# Reading a nanobody interface on an antibiotic biosynthesis monooxygenase

A glutamate stands out at this binding site, a negative charge on a helical surface rich in alanine, serine and leucine. It belongs to an antibiotic biosynthesis monooxygenase from Actinomycetota, the target for a series of nanobody (VHH) variants. All structures and outcomes here are computed rather than measured, with each effect judged by comparing predicted interfaces.

Target sequence: MTTADSPLAVALVVRLVAKPDKADEVSNFLTDALRLANQEQGTVVWFALRTDMTTFWIVDAFPSNAERQAHLEGAIASSLLANADLLFDEPLEILQADVVAAKVPR

Starting nanobody: EVQLVESGGRLVRTGGSLRLSCAASGSISSIKVMGWFRQAPGKEREVVALISPASGNTWHADFVKGRFTISRDNAKNTVYLQMNSLKPEDTAVYYCAAHDFERLKAYWGQGTQVTVSS

Predicted structure:
Amino acid sequence: MTTADSPLAVALVVRLVAKPDKADEVSNFLTDALRLANQEQGTVVWFALRTDMTTFWIVDAFPSNAERQAHLEGAIASSLLANADLLFDEPLEILQADVVAAKVPR
Amino acid sequence: EVQLVESGGRLVRTGGSLRLSCAASGSISSIKVMGWFRQAPGKEREVVALISPASGNTWHADFVKGRFTISRDNAKNTVYLQMNSLKPEDTAVYYCAAHDFERLKAYWGQGTQVTVSS
Repeated sequence: MTTADSPLAVALVVRLVAKPDKADEVSNFLTDALRLANQEQGTVVWFALRTDMTTFWIVDAFPSNAERQAHLEGAIASSLLANADLLFDEPLEILQADVVAAKVPR
Repeated sequence: EVQLVESGGRLVRTGGSLRLSCAASGSISSIKVMGWFRQAPGKEREVVALISPASGNTWHADFVKGRFTISRDNAKNTVYLQMNSLKPEDTAVYYCAAHDFERLKAYWGQGTQVTVSS
């Protein structure tokens, strides 16, 4: 199957481990970051997820490496890096991934 | 190691203009993003504008759109922030930042004070 205009080819999986006393601040930061994500035309899918009290994830997907790189150079990633010492107990973990399969709304 | 030296902050009146400079030196080949953050008294540090040194692509926060412009001079390894139509709420310490996403590290200058009076 040709995918010359496939909407999703690559992804990032980002793991964030908040300091216990900063978990609500991390949640608020990610909630507010949705506005920035919506401004990024190449960021087609963007999820901010919380799996327990202090562990958060960003899972997002892009049409190509160019849009993924643009996201990494954008305000969300820059703000996360700028505030990492204040908010997180562990270094940021950023995994670059290929999209093997995706189901998204029409 | 990366060193960042900001300059240009001062007192200006509402409606005035100011240009900030940030000179980068050291191991700068791995730096993919440079930009400006600001921190006002009692507030968290917030991103103002970003530029990719390689491509020249820029981003500006909505609260400065149309008033501030980030730019670069690659020959001098310097990034600028042109600040026009300044308002008292722009009063803050402005920090130059450089981001190395391979090491997941941000480098910071010492900051330059911008004060906008009525």

Residues are numbered sequentially along each chain, without an antibody numbering scheme, which makes that target glutamate Glu73. The nanobody meets the site with its three binding loops (CDR1, CDR2 and CDR3) and part of its framework. Each step is made on the best design so far and compared with it, and its swaps carry forward only if it comes out ahead.

## 1. L50S

What does L50S do in CDR2? Predicted affinity is far lower. The binder's Leu50 rests against target Ala75 and Ser78, whereas the serine variant has no reliable placement. A small polar side chain probably leaves this nonpolar packing unfilled.

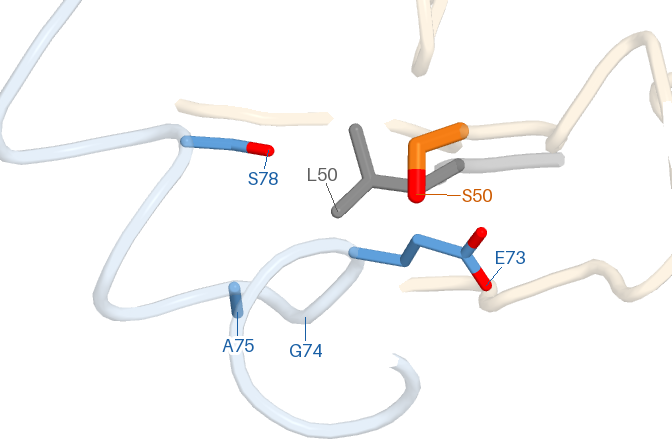
L50S, with the old side chain gray, the new one orange, and target Glu73, Gly74, Ala75 and Ser78 blue. The close-ups each come from a single predicted structure, whose polar contacts are dashed; the discussion ignores those that don't recur across predictions.

## 2. V33K, L50D, F101M

How do V33K, L50D and F101M fare together? They come out far behind in the prediction. Beforehand, binder Val33 meets target Glu73, Leu50 covers target Ala75 and Ser78, and Phe101 lies against target Leu72, Ala77 and Leu81. Afterwards the docking is uncertain. Burying new charges may be costly, though no swap is isolated.

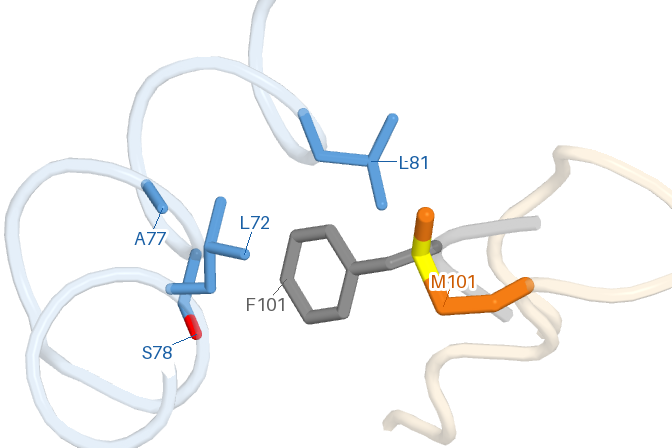
F101M beside target Leu72, Ala77, Ser78 and Leu81.

## 3. K32Y, V33Y, K105F

What follows when K32Y, V33Y and K105F add aromatic rings? The variant is a much poorer predicted binder, with no dependable pose. The binder's Lys32 and Lys105 only graze target Glu73 and Leu81, respectively, while its Val33 sits against that glutamate. Tyrosine may be too bulky for the valine's place.

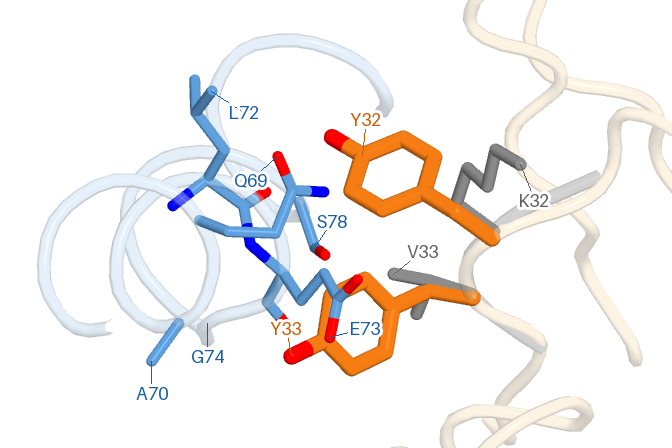
V33Y and K32Y near target Gln69, Ala70 and Glu73.

## 4. V33L, L50V, F101L

Do V33L, L50V and F101L matter, given that all three positions stay hydrophobic? Yes, the variant scores below the best design so far. The original side chains cover the target from Leu72 to Leu81, and their replacements cannot be placed with confidence. Shape seems to count as well as hydrophobicity.

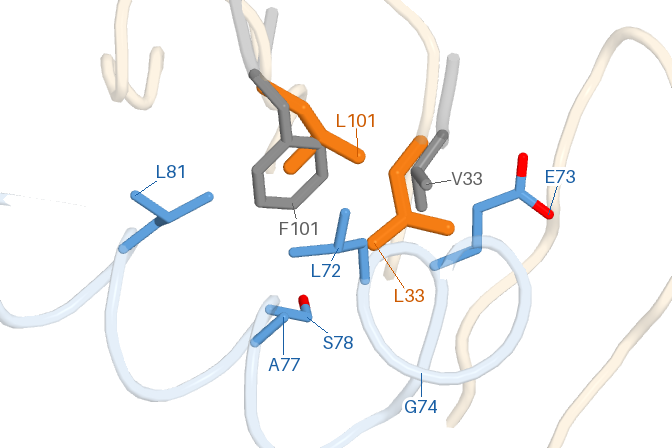
F101L and V33L with target Leu72, Glu73, Ala77 and Leu81.

## 5. V33I, S52Y, W59R

Where do V33I, S52Y and W59R leave the design? It falls far behind in the prediction. Binder Val33 and, faintly, Ser52 touch target Glu73, while the binder's Trp59 covers target Ala75. The new arrangement is unresolved, but crowding near the glutamate or loss of the tryptophan's flat face could contribute.

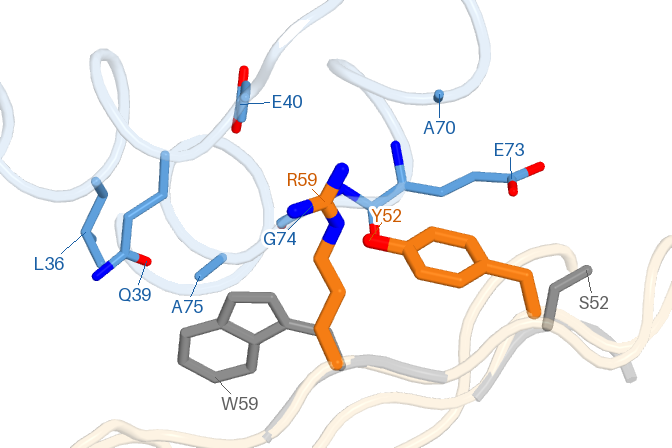
W59R and S52Y near target Gln39, Glu73 and Ala75.

## 6. L104D

What is the effect of L104D alone in CDR3? Predicted affinity drops sharply. Binder Leu104 nestles against target Leu92 and Ile94, and with aspartate no trustworthy complex emerges. A carboxylate is probably ill suited to these hydrocarbon neighbours, which cannot replace the water it would shed.

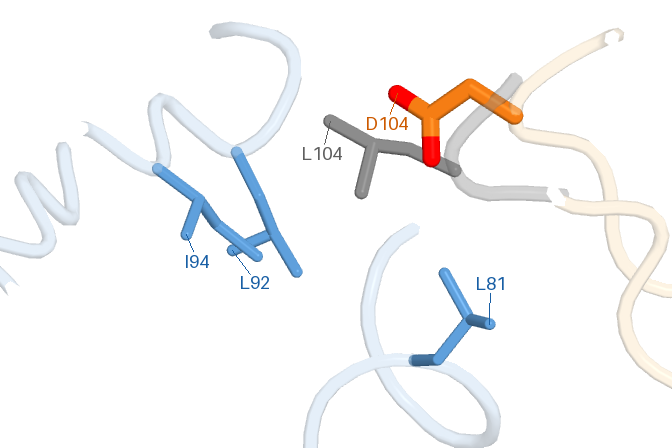
L104D beside target Leu81, Leu92 and Ile94.

## 7. L50N, K105F, A106L

How does the combination of L50N, K105F and A106L compare? It is a poorer predicted binder, and its position on the target is unclear. Asparagine brings a polar amide to the spot facing target Ala75, and leucine enlarges binder Ala106, which abuts target Leu81. Either could hurt, as could replacing the binder's lightly engaged Lys105.

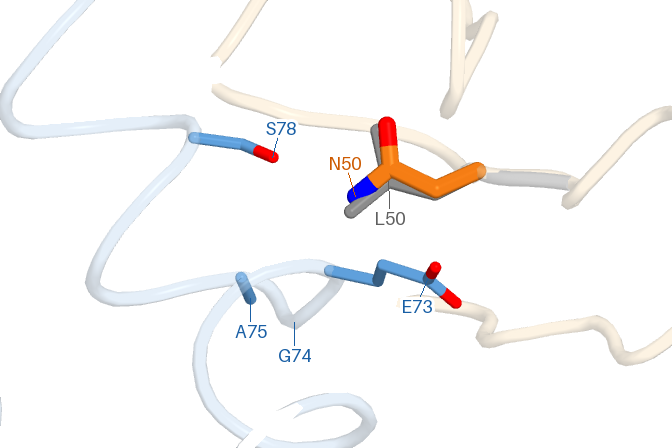
L50N with target Glu73, Gly74, Ala75 and Ser78.

## 8. F101Y, L104D, K105V

What happens when CDR3 takes F101Y, L104D and K105V? The design scores far below the best so far and lacks a convincing pose. Aspartate again displaces the binder leucine facing target Leu92 and Ile94. That swap is damaging alone in step 6, so little can be learned about the other two.

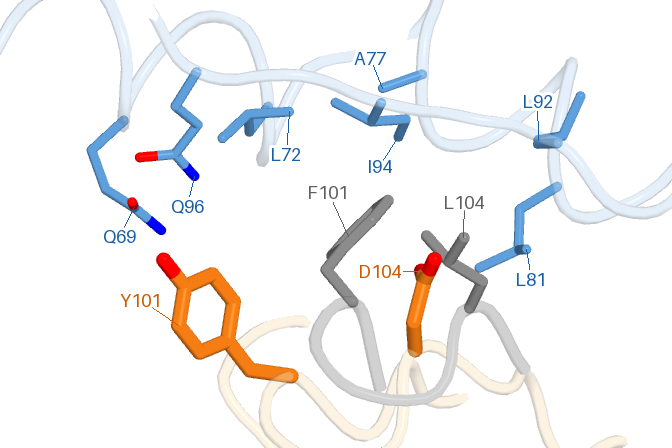
F101Y and L104D near target Leu72, Leu81, Leu92 and Ile94.

## 9. S52F, W59Y, L104I

Which way do S52F, W59Y and L104I move predicted affinity? It is much lower, and the new contacts are uncertain. The swaps add bulk beside target Glu73, shrink the ring over target Ala75 and shift the branching against target Leu92 and Ile94. Any of these might spoil the fit.

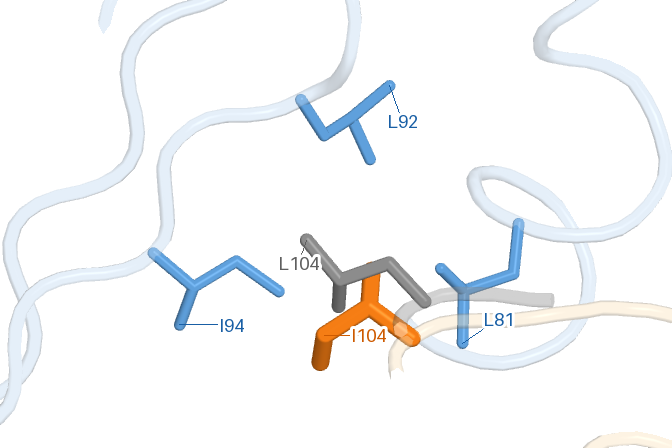
L104I beside target Leu81, Leu92 and Ile94.

## 10. L50E, H99Q, A106M

What comes of L50E, H99Q and A106M? The result is a far poorer predicted binder that finds no reliable docking. Binder His99 hydrogen-bonds to target Ser78 and, like binder Ala106, leans on target Leu81. Both are replaced, and a charge arrives opposite target Ala75, so several disruptions may add up.

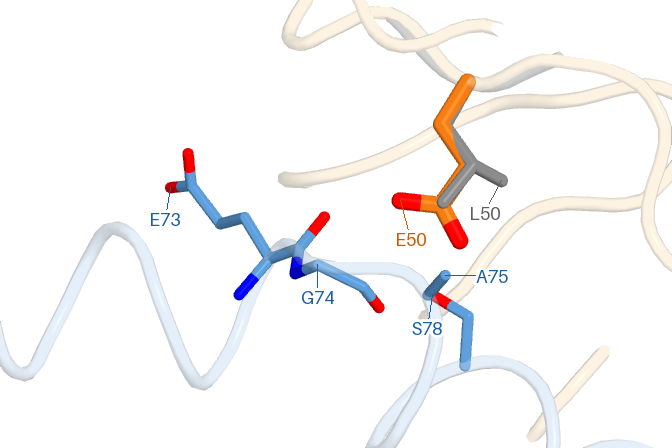
L50E with target Glu73, Gly74, Ala75 and Ser78.

## 11. N57R

What does N57R do in CDR2? It comes out ahead in the prediction and is carried forward. Binder Asn57 has no lasting contact, whereas the longer arginine just reaches target Ala70. Meanwhile, binder Phe101 loses touch with target Leu72. These contacts hardly explain the gain, though a positive charge in the neighbourhood of target Glu73 may help.

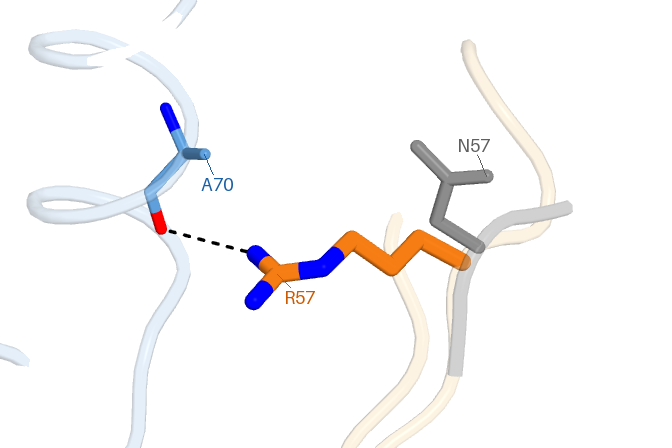
N57R beside target Ala70.

## 12. S52A, A54G, D100Y

How do S52A, A54G and D100Y perform? Predicted affinity is higher, and all three swaps are kept. Binder Ser52, which by now hydrogen-bonds to target Glu73, becomes an alanine that simply rests against it. The binder's Leu50 gains contact with target Gly74, and its Phe101 regains target Leu72.

Neither Gly54 nor Tyr100 of the binder engages the target steadily, although the former Asp100 brushes target Leu81. Alanine may allow closer seating, but the credit belongs to the group.

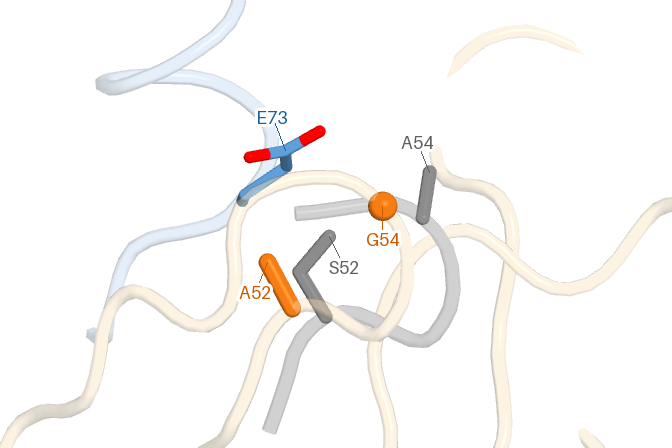
S52A and A54G near target Glu73.

## 13. V33Y, H99V, K105V

What results from V33Y, H99V and K105V? The variant scores far below the best design so far and docks differently. Binder position 33 leaves target Glu73, and position 99 leaves target Ser78 and Leu81. A new backbone hydrogen bond between binder Val105 and target Asn83 apparently does not compensate.

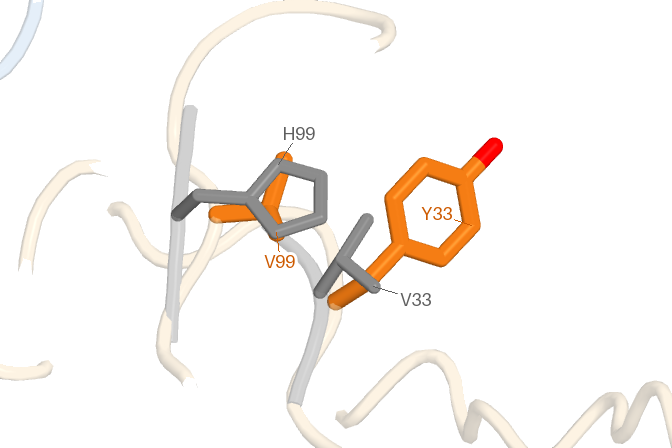
H99V and V33Y, with the old and new binders superimposed.

## 14. H99F

How does H99F fare by itself? It comes out behind in the prediction. Phenylalanine keeps the histidine's packing against target Ser78 and Leu81 and extends it to Ala82, but cannot hydrogen-bond to the serine. Binder Leu50 also parts from target Gly74. In this background, the losses seem to outweigh the added packing.

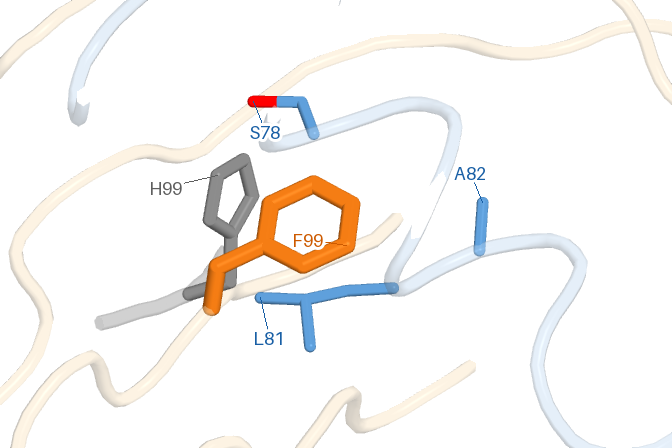
H99F with target Ser78, Leu81 and Ala82.

## 15. L50K, E102L, L104K

What if L50K, E102L and L104K redistribute the charges? Predicted affinity is far lower, with no credible pose. Binder Glu102, which lies against target Leu72, turns hydrophobic, while lysines replace the leucines facing target Ala75 and Leu92. The lysines are the likelier cause, since acidic residues at these positions also accompany large losses.

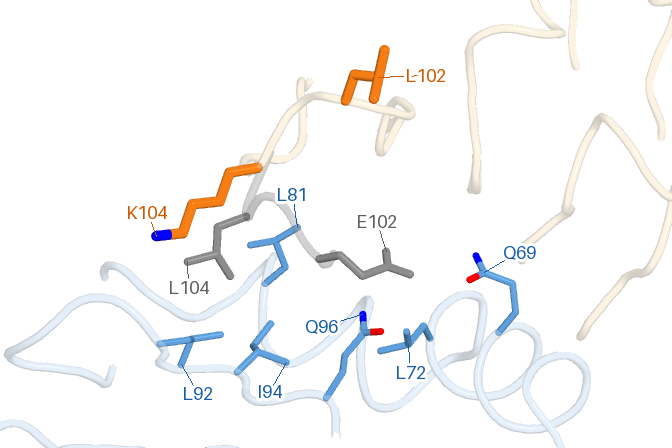
E102L and L104K near target Leu72, Leu81, Leu92 and Ile94.

## 16. K32S, H99F, Y100D

What happens when H99F comes with K32S and Y100D? The design is a better predicted binder, and all three swaps carry forward. Binder Phe99 again spans target Ser78, Leu81 and Ala82. Ser32 gives up the binder lysine's faint contacts with target Gln69 and Glu73, and the restored Asp100 skims target Leu81.

Elsewhere, binder Ser55 gains a hydrogen bond to target Glu73, while the binder's Leu50 and Phe101 lose target Gly74 and Leu72, respectively. The contrast with step 14 suggests that K32S, Y100D or both make the difference, perhaps by letting CDR2 settle around the glutamate.

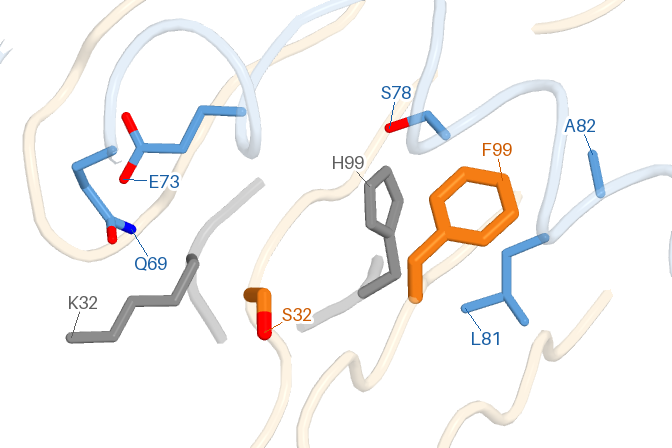
H99F and K32S with target Gln69, Glu73, Ser78, Leu81 and Ala82.

## 17. A52Y, F99L, F101Y

Where do A52Y, F99L and F101Y rank? They score far below the best design so far. Binder Tyr52 hydrogen-bonds to the backbone of target Glu73, and binder Tyr101 to target Ser78, but the smaller Leu99 no longer reaches target Ala82.

The binder's Ser55 also loses its hydrogen bond, and its Arg57 loses both packing against target Ala70 and the salt bridge it has by now formed with target Glu73. The new bonds seem a poor trade for that network.

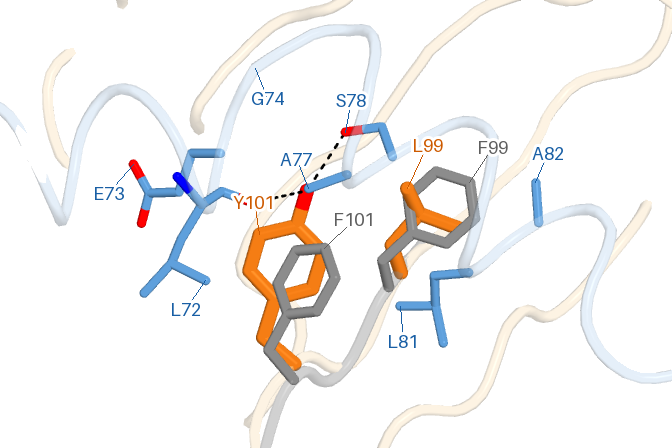
F101Y and F99L among target Leu72, Glu73, Ser78, Leu81 and Ala82.

## 18. S32K, A52S, L104A

What do the reversions S32K and A52S do alongside L104A? Predicted affinity is lower. Binder Lys32 grazes target Glu73, and binder Ser52 hydrogen-bonds to it again. The short Ala104 keeps target Leu92 but misses Ile94, while binder Phe101 picks up target Ile94 and Ser78. Thinner packing at position 104 may matter, but the reversions cannot be ruled out.

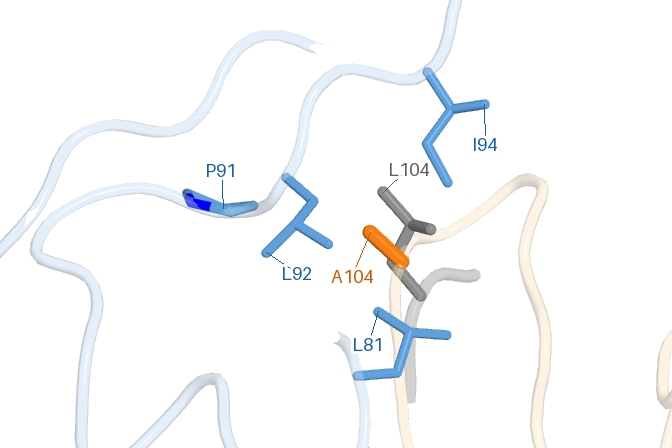
L104A beside target Leu81, Pro91, Leu92 and Ile94.

## 19. R57K, F99E, K105H

How does the design respond to R57K, F99E and K105H? It becomes a much poorer predicted binder. Lys57 keeps the binder arginine's charge but loses its hold on target Ala70 and Glu73, and binder Ser55 loses its hydrogen bond too. The binder's Glu99 hydrogen-bonds to target Ser78, but gives up target Ala82 and sets a charge against target Leu81, probably at a cost.

Binder His105 stays as marginal as the lysine it replaces. Added packing from binder Phe37 to target Ser78 and binder Leu50 to target Gly74 appears insufficient.

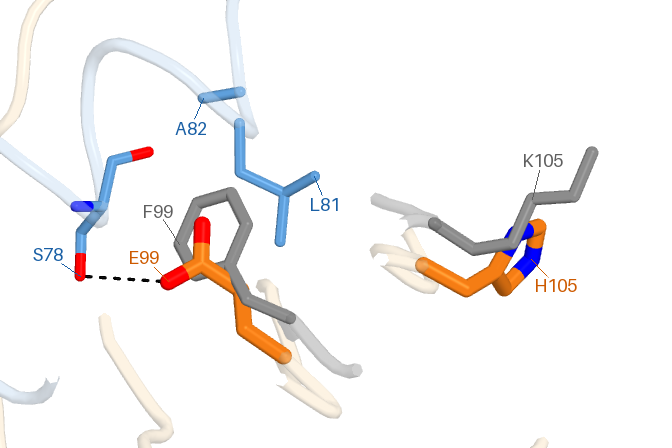
F99E and K105H near target Ser78, Leu81 and Ala82.

## What this target wants from a binder

The best design overall comes from step 16 and is a far better predicted binder than the start, with a confidently modelled interface. It carries K32S, S52A, A54G, N57R and H99F.

Final sequence: EVQLVESGGRLVRTGGSLRLSCAASGSISSISVMGWFRQAPGKEREVVALIAPGSGRTWHADFVKGRFTISRDNAKNTVYLQMNSLKPEDTAVYYCAAFDFERLKAYWGQGTQVTVSS

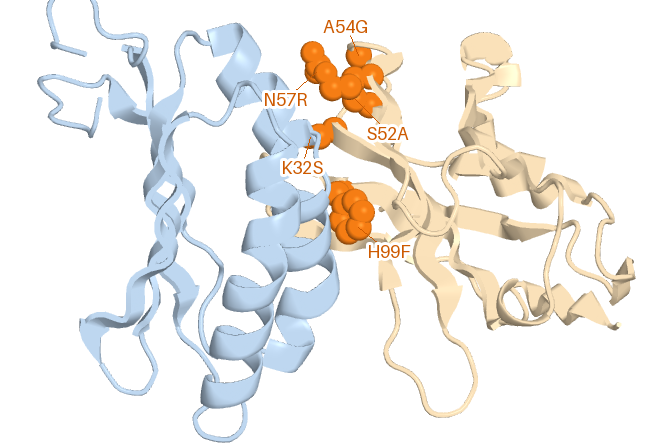
The whole final complex, with the target pale blue, the binder pale orange and side chains that differ from the start as orange spheres.

The predictions favor well-fitted hydrophobic side chains on the binder: Leu50 against target Ala75 and Ser78, Phe101 against target Ala77 and Leu81, and Leu104 against target Leu92 and Ile94. The two binder leucines have the clearest support, from single swaps. Binder Phe99 covers target Ser78, Leu81 and Ala82, but comes out ahead only in company with other swaps.

Around target Glu73, they favor compact Val33 and Ala52 on the binder, a hydrogen bond from its Ser55 and the long, positive reach of its Arg57. The binder's Trp59 covers target Ala75. Its framework also sets Phe37 and Trp108 against target Ala82 and pairs Asp62 with target Arg35, although no step tests those three.

The changes to avoid, according to the predictions, are polar or charged residues at binder positions 50 and 104 and, on the weaker evidence of combined swaps, bulky rings at 33 and 52. An extra hydrogen bond is unlikely to pay if it costs hydrophobic packing or the network around target Glu73.